Q: Which surface of the target does the binder cover? The target is a DUF1934 domain-containing protein from Apilactobacillus, possibly just one domain of it, and the binder is a nanobody.

Target: MHRSRNQQIKINLSTQIEQNSESNTFEFEVNGSIVEINDALYIRYNENNNASVPVTIKIPRNSEAIQLTRKAAGTHTKLFFNQGQVIPTKYLTPYGKIDIKVFTSHLEFKDESEKGSLSIDYIISDHHDILGRYKIRLQFAV

Starting nanobody: DVQLVESGGGLVQPGGSLRLSCAASESFFLFSQMAWYRQGPGEQRELVAVISYDGYENYADSVKGRFTISRDNAKNMVYLLMSNLRPEDTAVYYCNRRGQEPWGQGTQVTVSS

A: It covers a face of strands and their adjoining loops. With each chain numbered sequentially, not by an antibody scheme, the binder's CDR2 lies over target Phe26, Phe28 and Arg70. CDR1 reaches target Gln19, Tyr91 and Ile98, CDR3 meets target Glu22, and the framework touches target Pro94 and Tyr95. All structures and binding outcomes here are computed, not measured.

Q: What does Y53L/Y56M do in CDR2?

A: The modelled interface deteriorates sharply. Binder Tyr53 rests on target Thr75 and Tyr91, while binder Tyr56 covers target Thr15, Phe26 and Phe28 and hydrogen-bonds to Glu47 and Arg70. With both rings replaced, no reliable pose emerges, and neither substitution can be blamed alone.

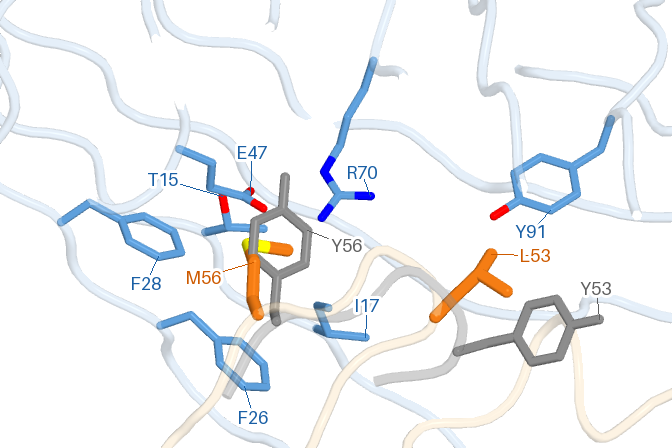
Y53L/Y56M near target Phe26, Phe28 and Tyr91, with old side chains gray, new ones orange and target residues blue. Each close-up shows one of several predicted models, with close polar atoms joined by dashes; a bond that most other predictions lack is treated as absent in the text.

Q: And E57T?

A: This mutant is a better predicted binder and becomes the working design. Binder Glu57 only grazes target Phe26, whereas threonine hydrogen-bonds to target Asn49 through side chain and backbone and rests against Asn50. A short polar residue seems to suit these asparagines.

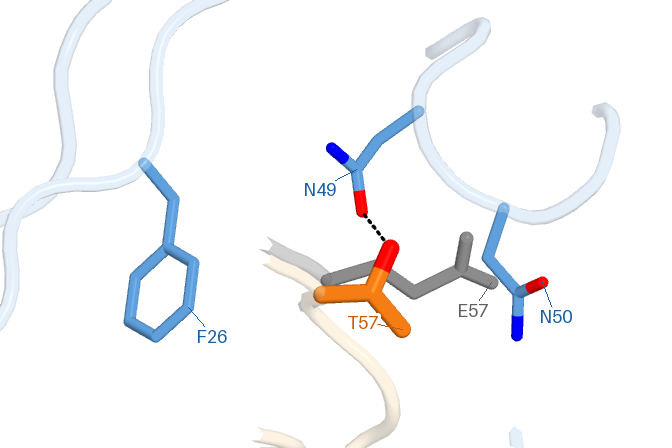
E57T with target Phe26, Asn49 and Asn50.

Q: What about Q100S, in CDR3?

A: It is predicted to be helpful and joins E57T in the working design. Neither glutamine nor serine keeps a steady hold on the target, so contacts do not explain the gain.

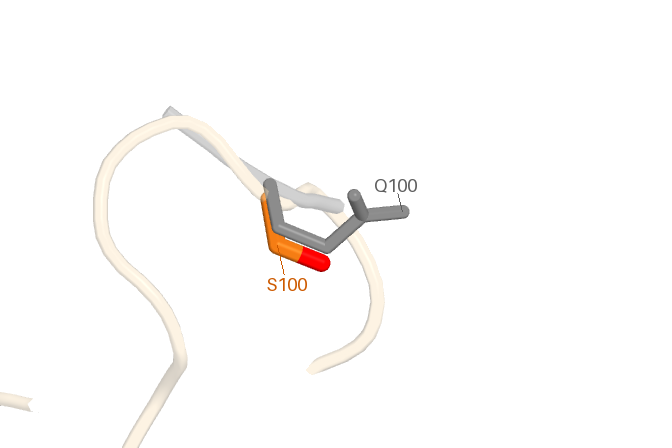
Q100S, with no target residue near enough to draw.

Q: How does Q33I/Y56M fare?

A: The modelled interface improves greatly, and both substitutions are kept. In CDR1, binder Ile33 gives up glutamine's hydrogen bond to target Asn24 but packs against Ile17, Gln19 and Asn24, retaining the backbone bond to Gln19. Binder Met56 still covers target Thr15, Phe26 and Phe28, without tyrosine's bonds to Glu47 and Arg70. Binder Gly99 also gains a backbone hydrogen bond to target Asn20. Nonpolar side chains plausibly suit this greasy patch, though the credit cannot be divided.

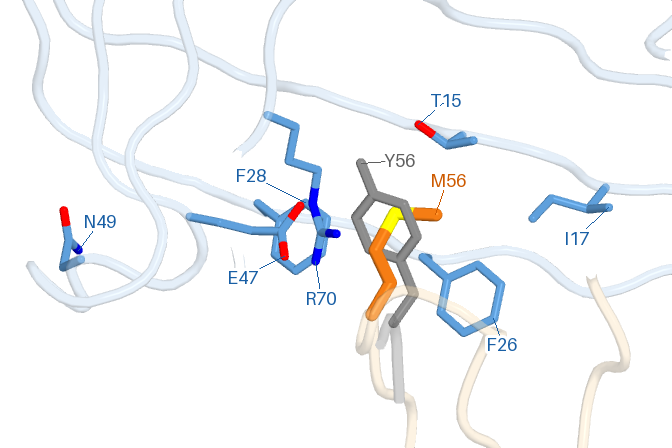
Y56M with target Thr15, Phe26, Phe28, Glu47 and Arg70.

Q: What follows from S27R/S52Q?

A: The pair is strongly disfavored by the calculation. Binder Arg27 trades serine's packing on target Tyr95 for a salt bridge to Asp126, and binder Gln52 reaches target Ile17 as well as Phe26. However, backbone hydrogen bonds disappear between binder Asn73 and target Tyr95, and between binder Gly99 and target Asn20. One or both longer side chains may displace the binder.

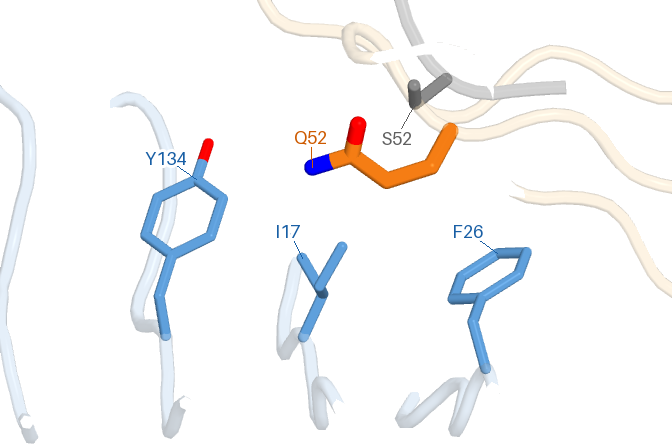
S52Q with target Ile17, Phe26 and Tyr134.

Q: Does G55R change anything?

A: It is predicted to be harmless but no help, so glycine stays. Binder Gly55 hardly meets target Arg70, and arginine merely brushes Arg70 and Ala73. Binder Leu30 loses its packing on target Ile98, at no evident cost.

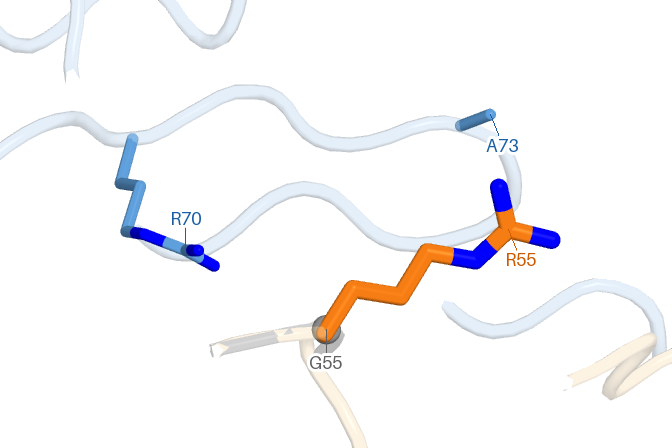
G55R with target Arg70 and Ala73.

Q: What happens with F31W, in CDR1?

A: The mutant is a poorer predicted binder. Like binder Phe31, tryptophan packs against target Tyr91, Ile124 and Leu131 and bonds to Gln19 through its backbone. Binder Glu26 gains contact with target Tyr95, but binder Leu30 leaves target Ile98 and the Gly99 bond to target Asn20 goes. The larger ring may nudge its neighbors aside.

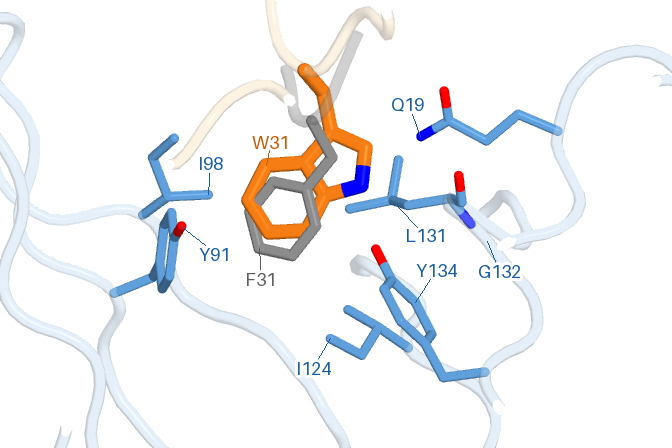
F31W with target Gln19, Tyr91, Ile124 and Leu131.

Q: And S32V, next door?

A: It is predicted to be very harmful. Both side chains only skim target Gln19, yet binder Arg98 and Gly99 lose their backbone bonds to target Asn20, while binder Tyr53 picks up target Thr75. The effect looks indirect, perhaps because branched valine alters how the loops sit.

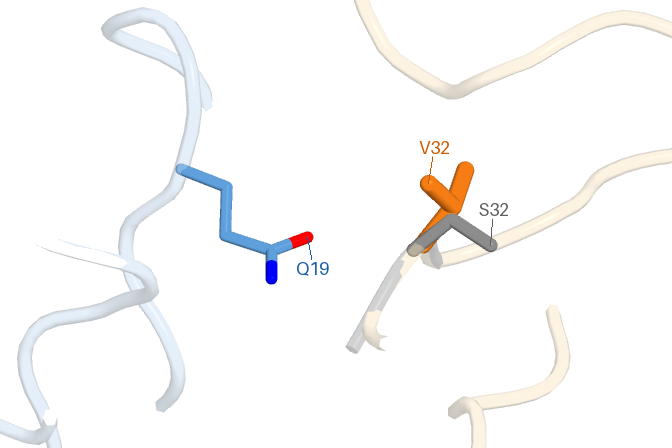
S32V with target Gln19.

Q: How does the calculation treat G99E?

A: It strongly disfavors it. The backbone bond from binder Gly99 to target Asn20 is lost, as is that from binder Arg98. The glutamate instead presses against target Glu22, where like charges probably repel, although having any side chain here may be a problem.

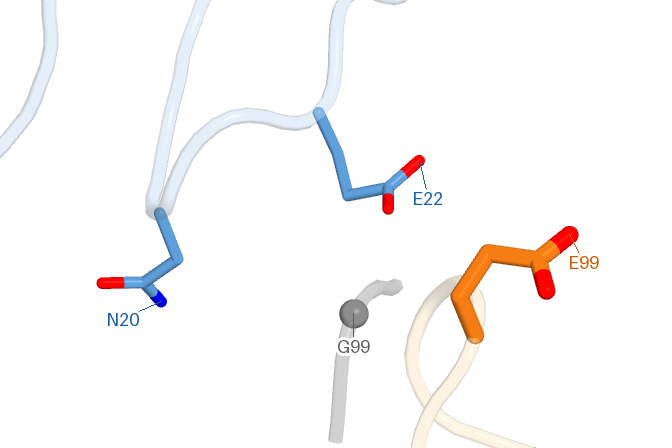
G99E with target Asn20 and Glu22.

Q: What does R98T do?

A: The modelled interface deteriorates. Binder Arg98 packs on target Glu22, forms a salt bridge with it and hydrogen-bonds to Asn24. Short, neutral threonine keeps only the backbone bond to target Asn20, and binder Gly99 switches its bond from Asn20 to Glu22. Arginine's reach and charge both seem useful.

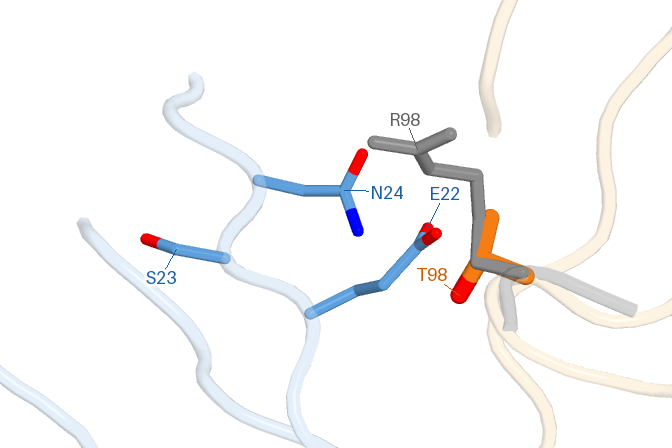
R98T with target Glu22, Ser23 and Asn24.

Q: What about Y53V on its own?

A: This is a much poorer predicted binder. Binder Tyr53 lies against target Tyr91, which valine scarcely reaches, and Gly99 loses its bond to target Asn20. New packing by binder Glu26 on target Tyr95 and binder Ile33 on target Phe26 does not compensate. The aromatic ring appears important, which would also fit the Y53L/Y56M result.

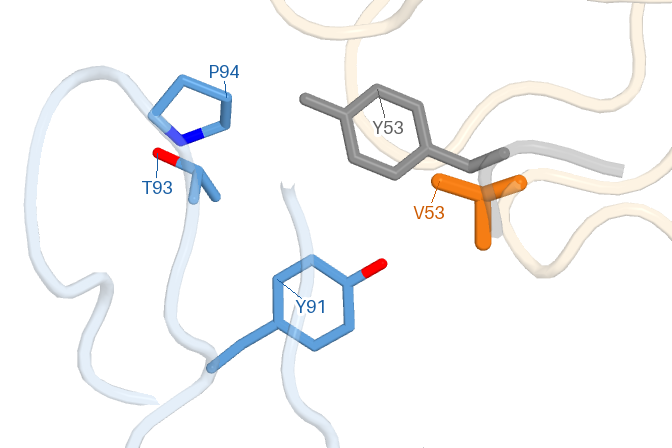
Y53V with target Tyr91, Thr93 and Pro94.

Q: How does G99L compare with the working design?

A: The modelled interface deteriorates badly. Leucine packs on target Glu22, but binder positions 98 and 99 lose their backbone bonds to target Asn20, and binder Ile33 loses its bond to target Gln19. Binder Tyr53 and Asn73 gain contacts with target Thr75 and Ala73, respectively, to no avail. Leucine is uncharged, so the loop probably needs glycine's small size or flexibility.

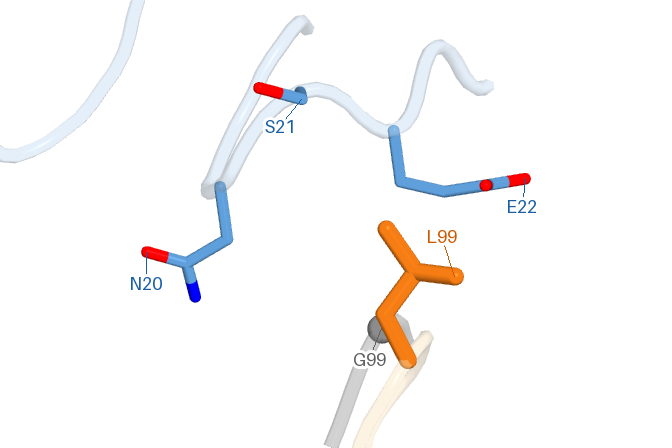
G99L with target Asn20, Ser21 and Glu22.

Q: And R98L?

A: The calculation disfavors it heavily. Leucine touches target Glu22 and Asn24 but makes none of arginine's polar bonds, even the backbone one to Asn20. Binder Gly99 also releases target Asn20, and binder Ile33 leaves target Asn24. Packing alone seems inadequate on this polar edge.

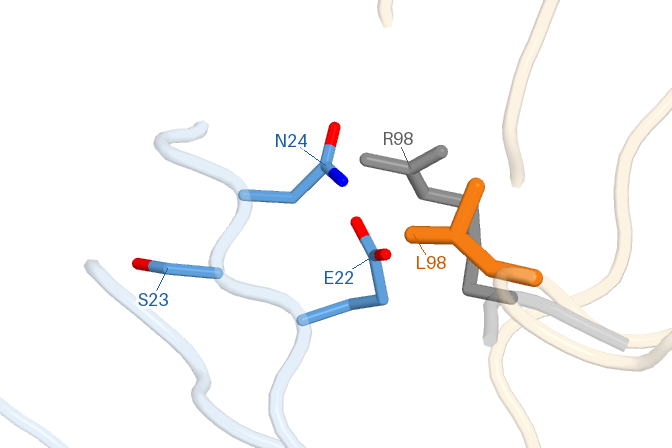
R98L with target Glu22, Ser23 and Asn24.

Q: What comes of S52W/G99T?

A: The pair is predicted to be very harmful. Binder Ser52 sits against target Phe26 and binder Gly99 bonds to target Asn20, but the mutant has no dependable pose to compare. Added bulk at either site could be responsible, and the other Gly99 substitutions suggest that threonine alone might be enough.

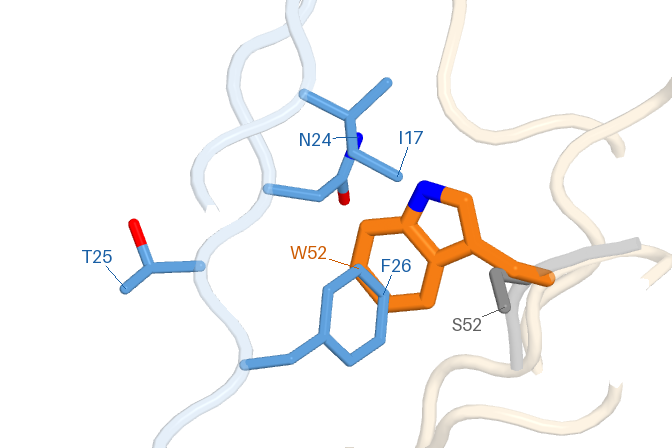
S52W, laid onto the working design's pose, with target Ile17, Asn24 and Phe26.

Q: What is the outcome for M56Q?

A: It gives a poorer predicted binder. Glutamine adds a hydrogen bond to target Thr15 and still touches Phe26, but loses methionine's packing on Phe28. Binder Glu26 and Tyr53 gain contacts with target Tyr95 and Thr75, while Gly99 lets go of target Asn20. An amide is probably a weaker match for the two phenylalanines.

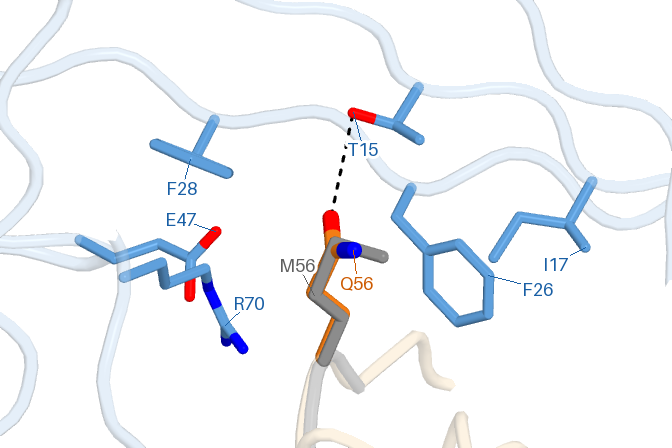
M56Q with target Thr15, Phe26 and Phe28.

Q: How about L30D/D54E?

A: The modelled interface deteriorates. Binder Leu30 packs on target Ile98 and Leu131, whereas aspartate just brushes Tyr95. Binder Glu54 keeps the backbone bond to target Arg70 and adds a hydrogen bond to Tyr91, but lacks Asp54's salt bridge and packing with Arg70. The Gly99 bond to target Asn20 also goes. Either substitution could account for the decline.

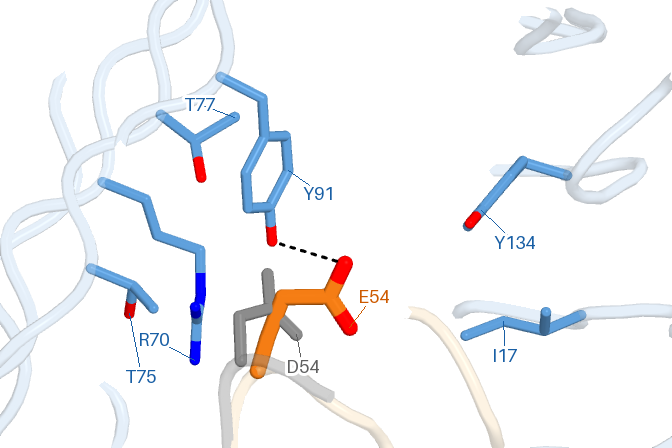
D54E with target Arg70, Thr75 and Tyr91.

Q: And M56E?

A: It is strongly disfavored by the calculation, and no trustworthy pose is found. Methionine's packing on target Thr15, Phe26 and Phe28 suggests why: a carboxylate would be costly to bury there, and target Glu47 could repel it.

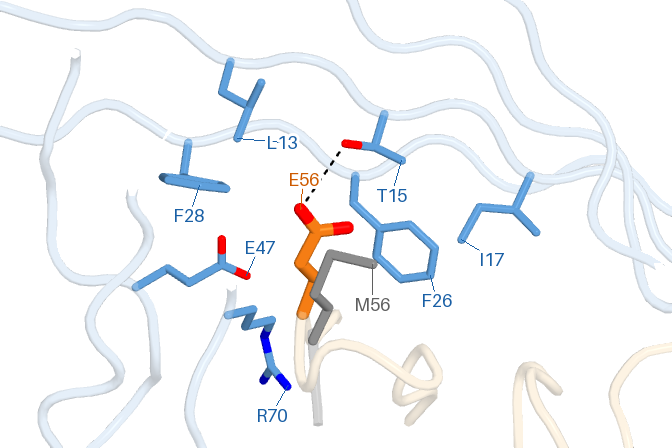
M56E with target Thr15, Phe26, Phe28 and Glu47.

Q: Which design comes out best overall?

A: The one carrying Q33I/Y56M/E57T/Q100S. It is a far better predicted binder than the starting nanobody, and its interface is modelled with confidence.

Final nanobody: DVQLVESGGGLVQPGGSLRLSCAASESFFLFSIMAWYRQGPGEQRELVAVISYDGMTNYADSVKGRFTISRDNAKNMVYLLMSNLRPEDTAVYYCNRRGSEPWGQGTQVTVSS

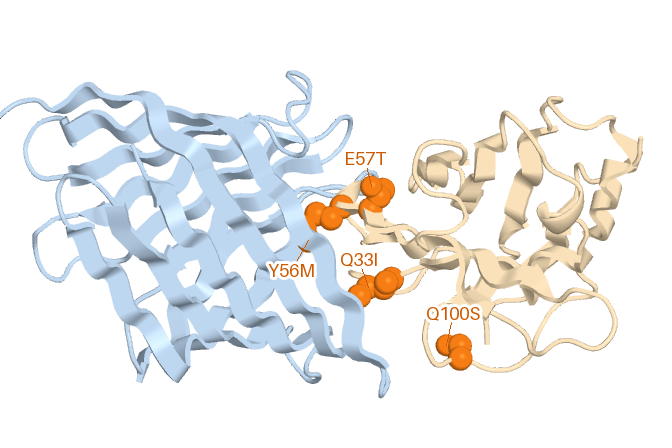
The whole final complex, target pale blue and binder pale orange, with side chains that differ from the start as orange spheres.

Q: What does this target want from a binder?

A: The predictions favor nonpolar side chains over its hydrophobic face: binder Leu30 and Phe31 around target Leu131, binder Ile33 on target Ile17, and binder Met56 on target Phe26 and Phe28, with aromatic binder Tyr53 against target Tyr91. At the margins they favor opposite charges, binder Arg98 with target Glu22 and probably binder Asp54 with target Arg70. Binder Thr57 and Ser100 are also favored, though neither is a steady contact in the final model.

They favor keeping binder Ser32 and Gly99 small, apparently so that the CDR3 backbone can bond to target Asn20, a link that many poorer mutants lose. They argue against a larger ring at binder position 31, a small aliphatic residue at 53, an amide or acid at 56, and replacing the arginine at 98. Enlarging binder Ser52 also looks risky, though that evidence comes only from paired substitutions.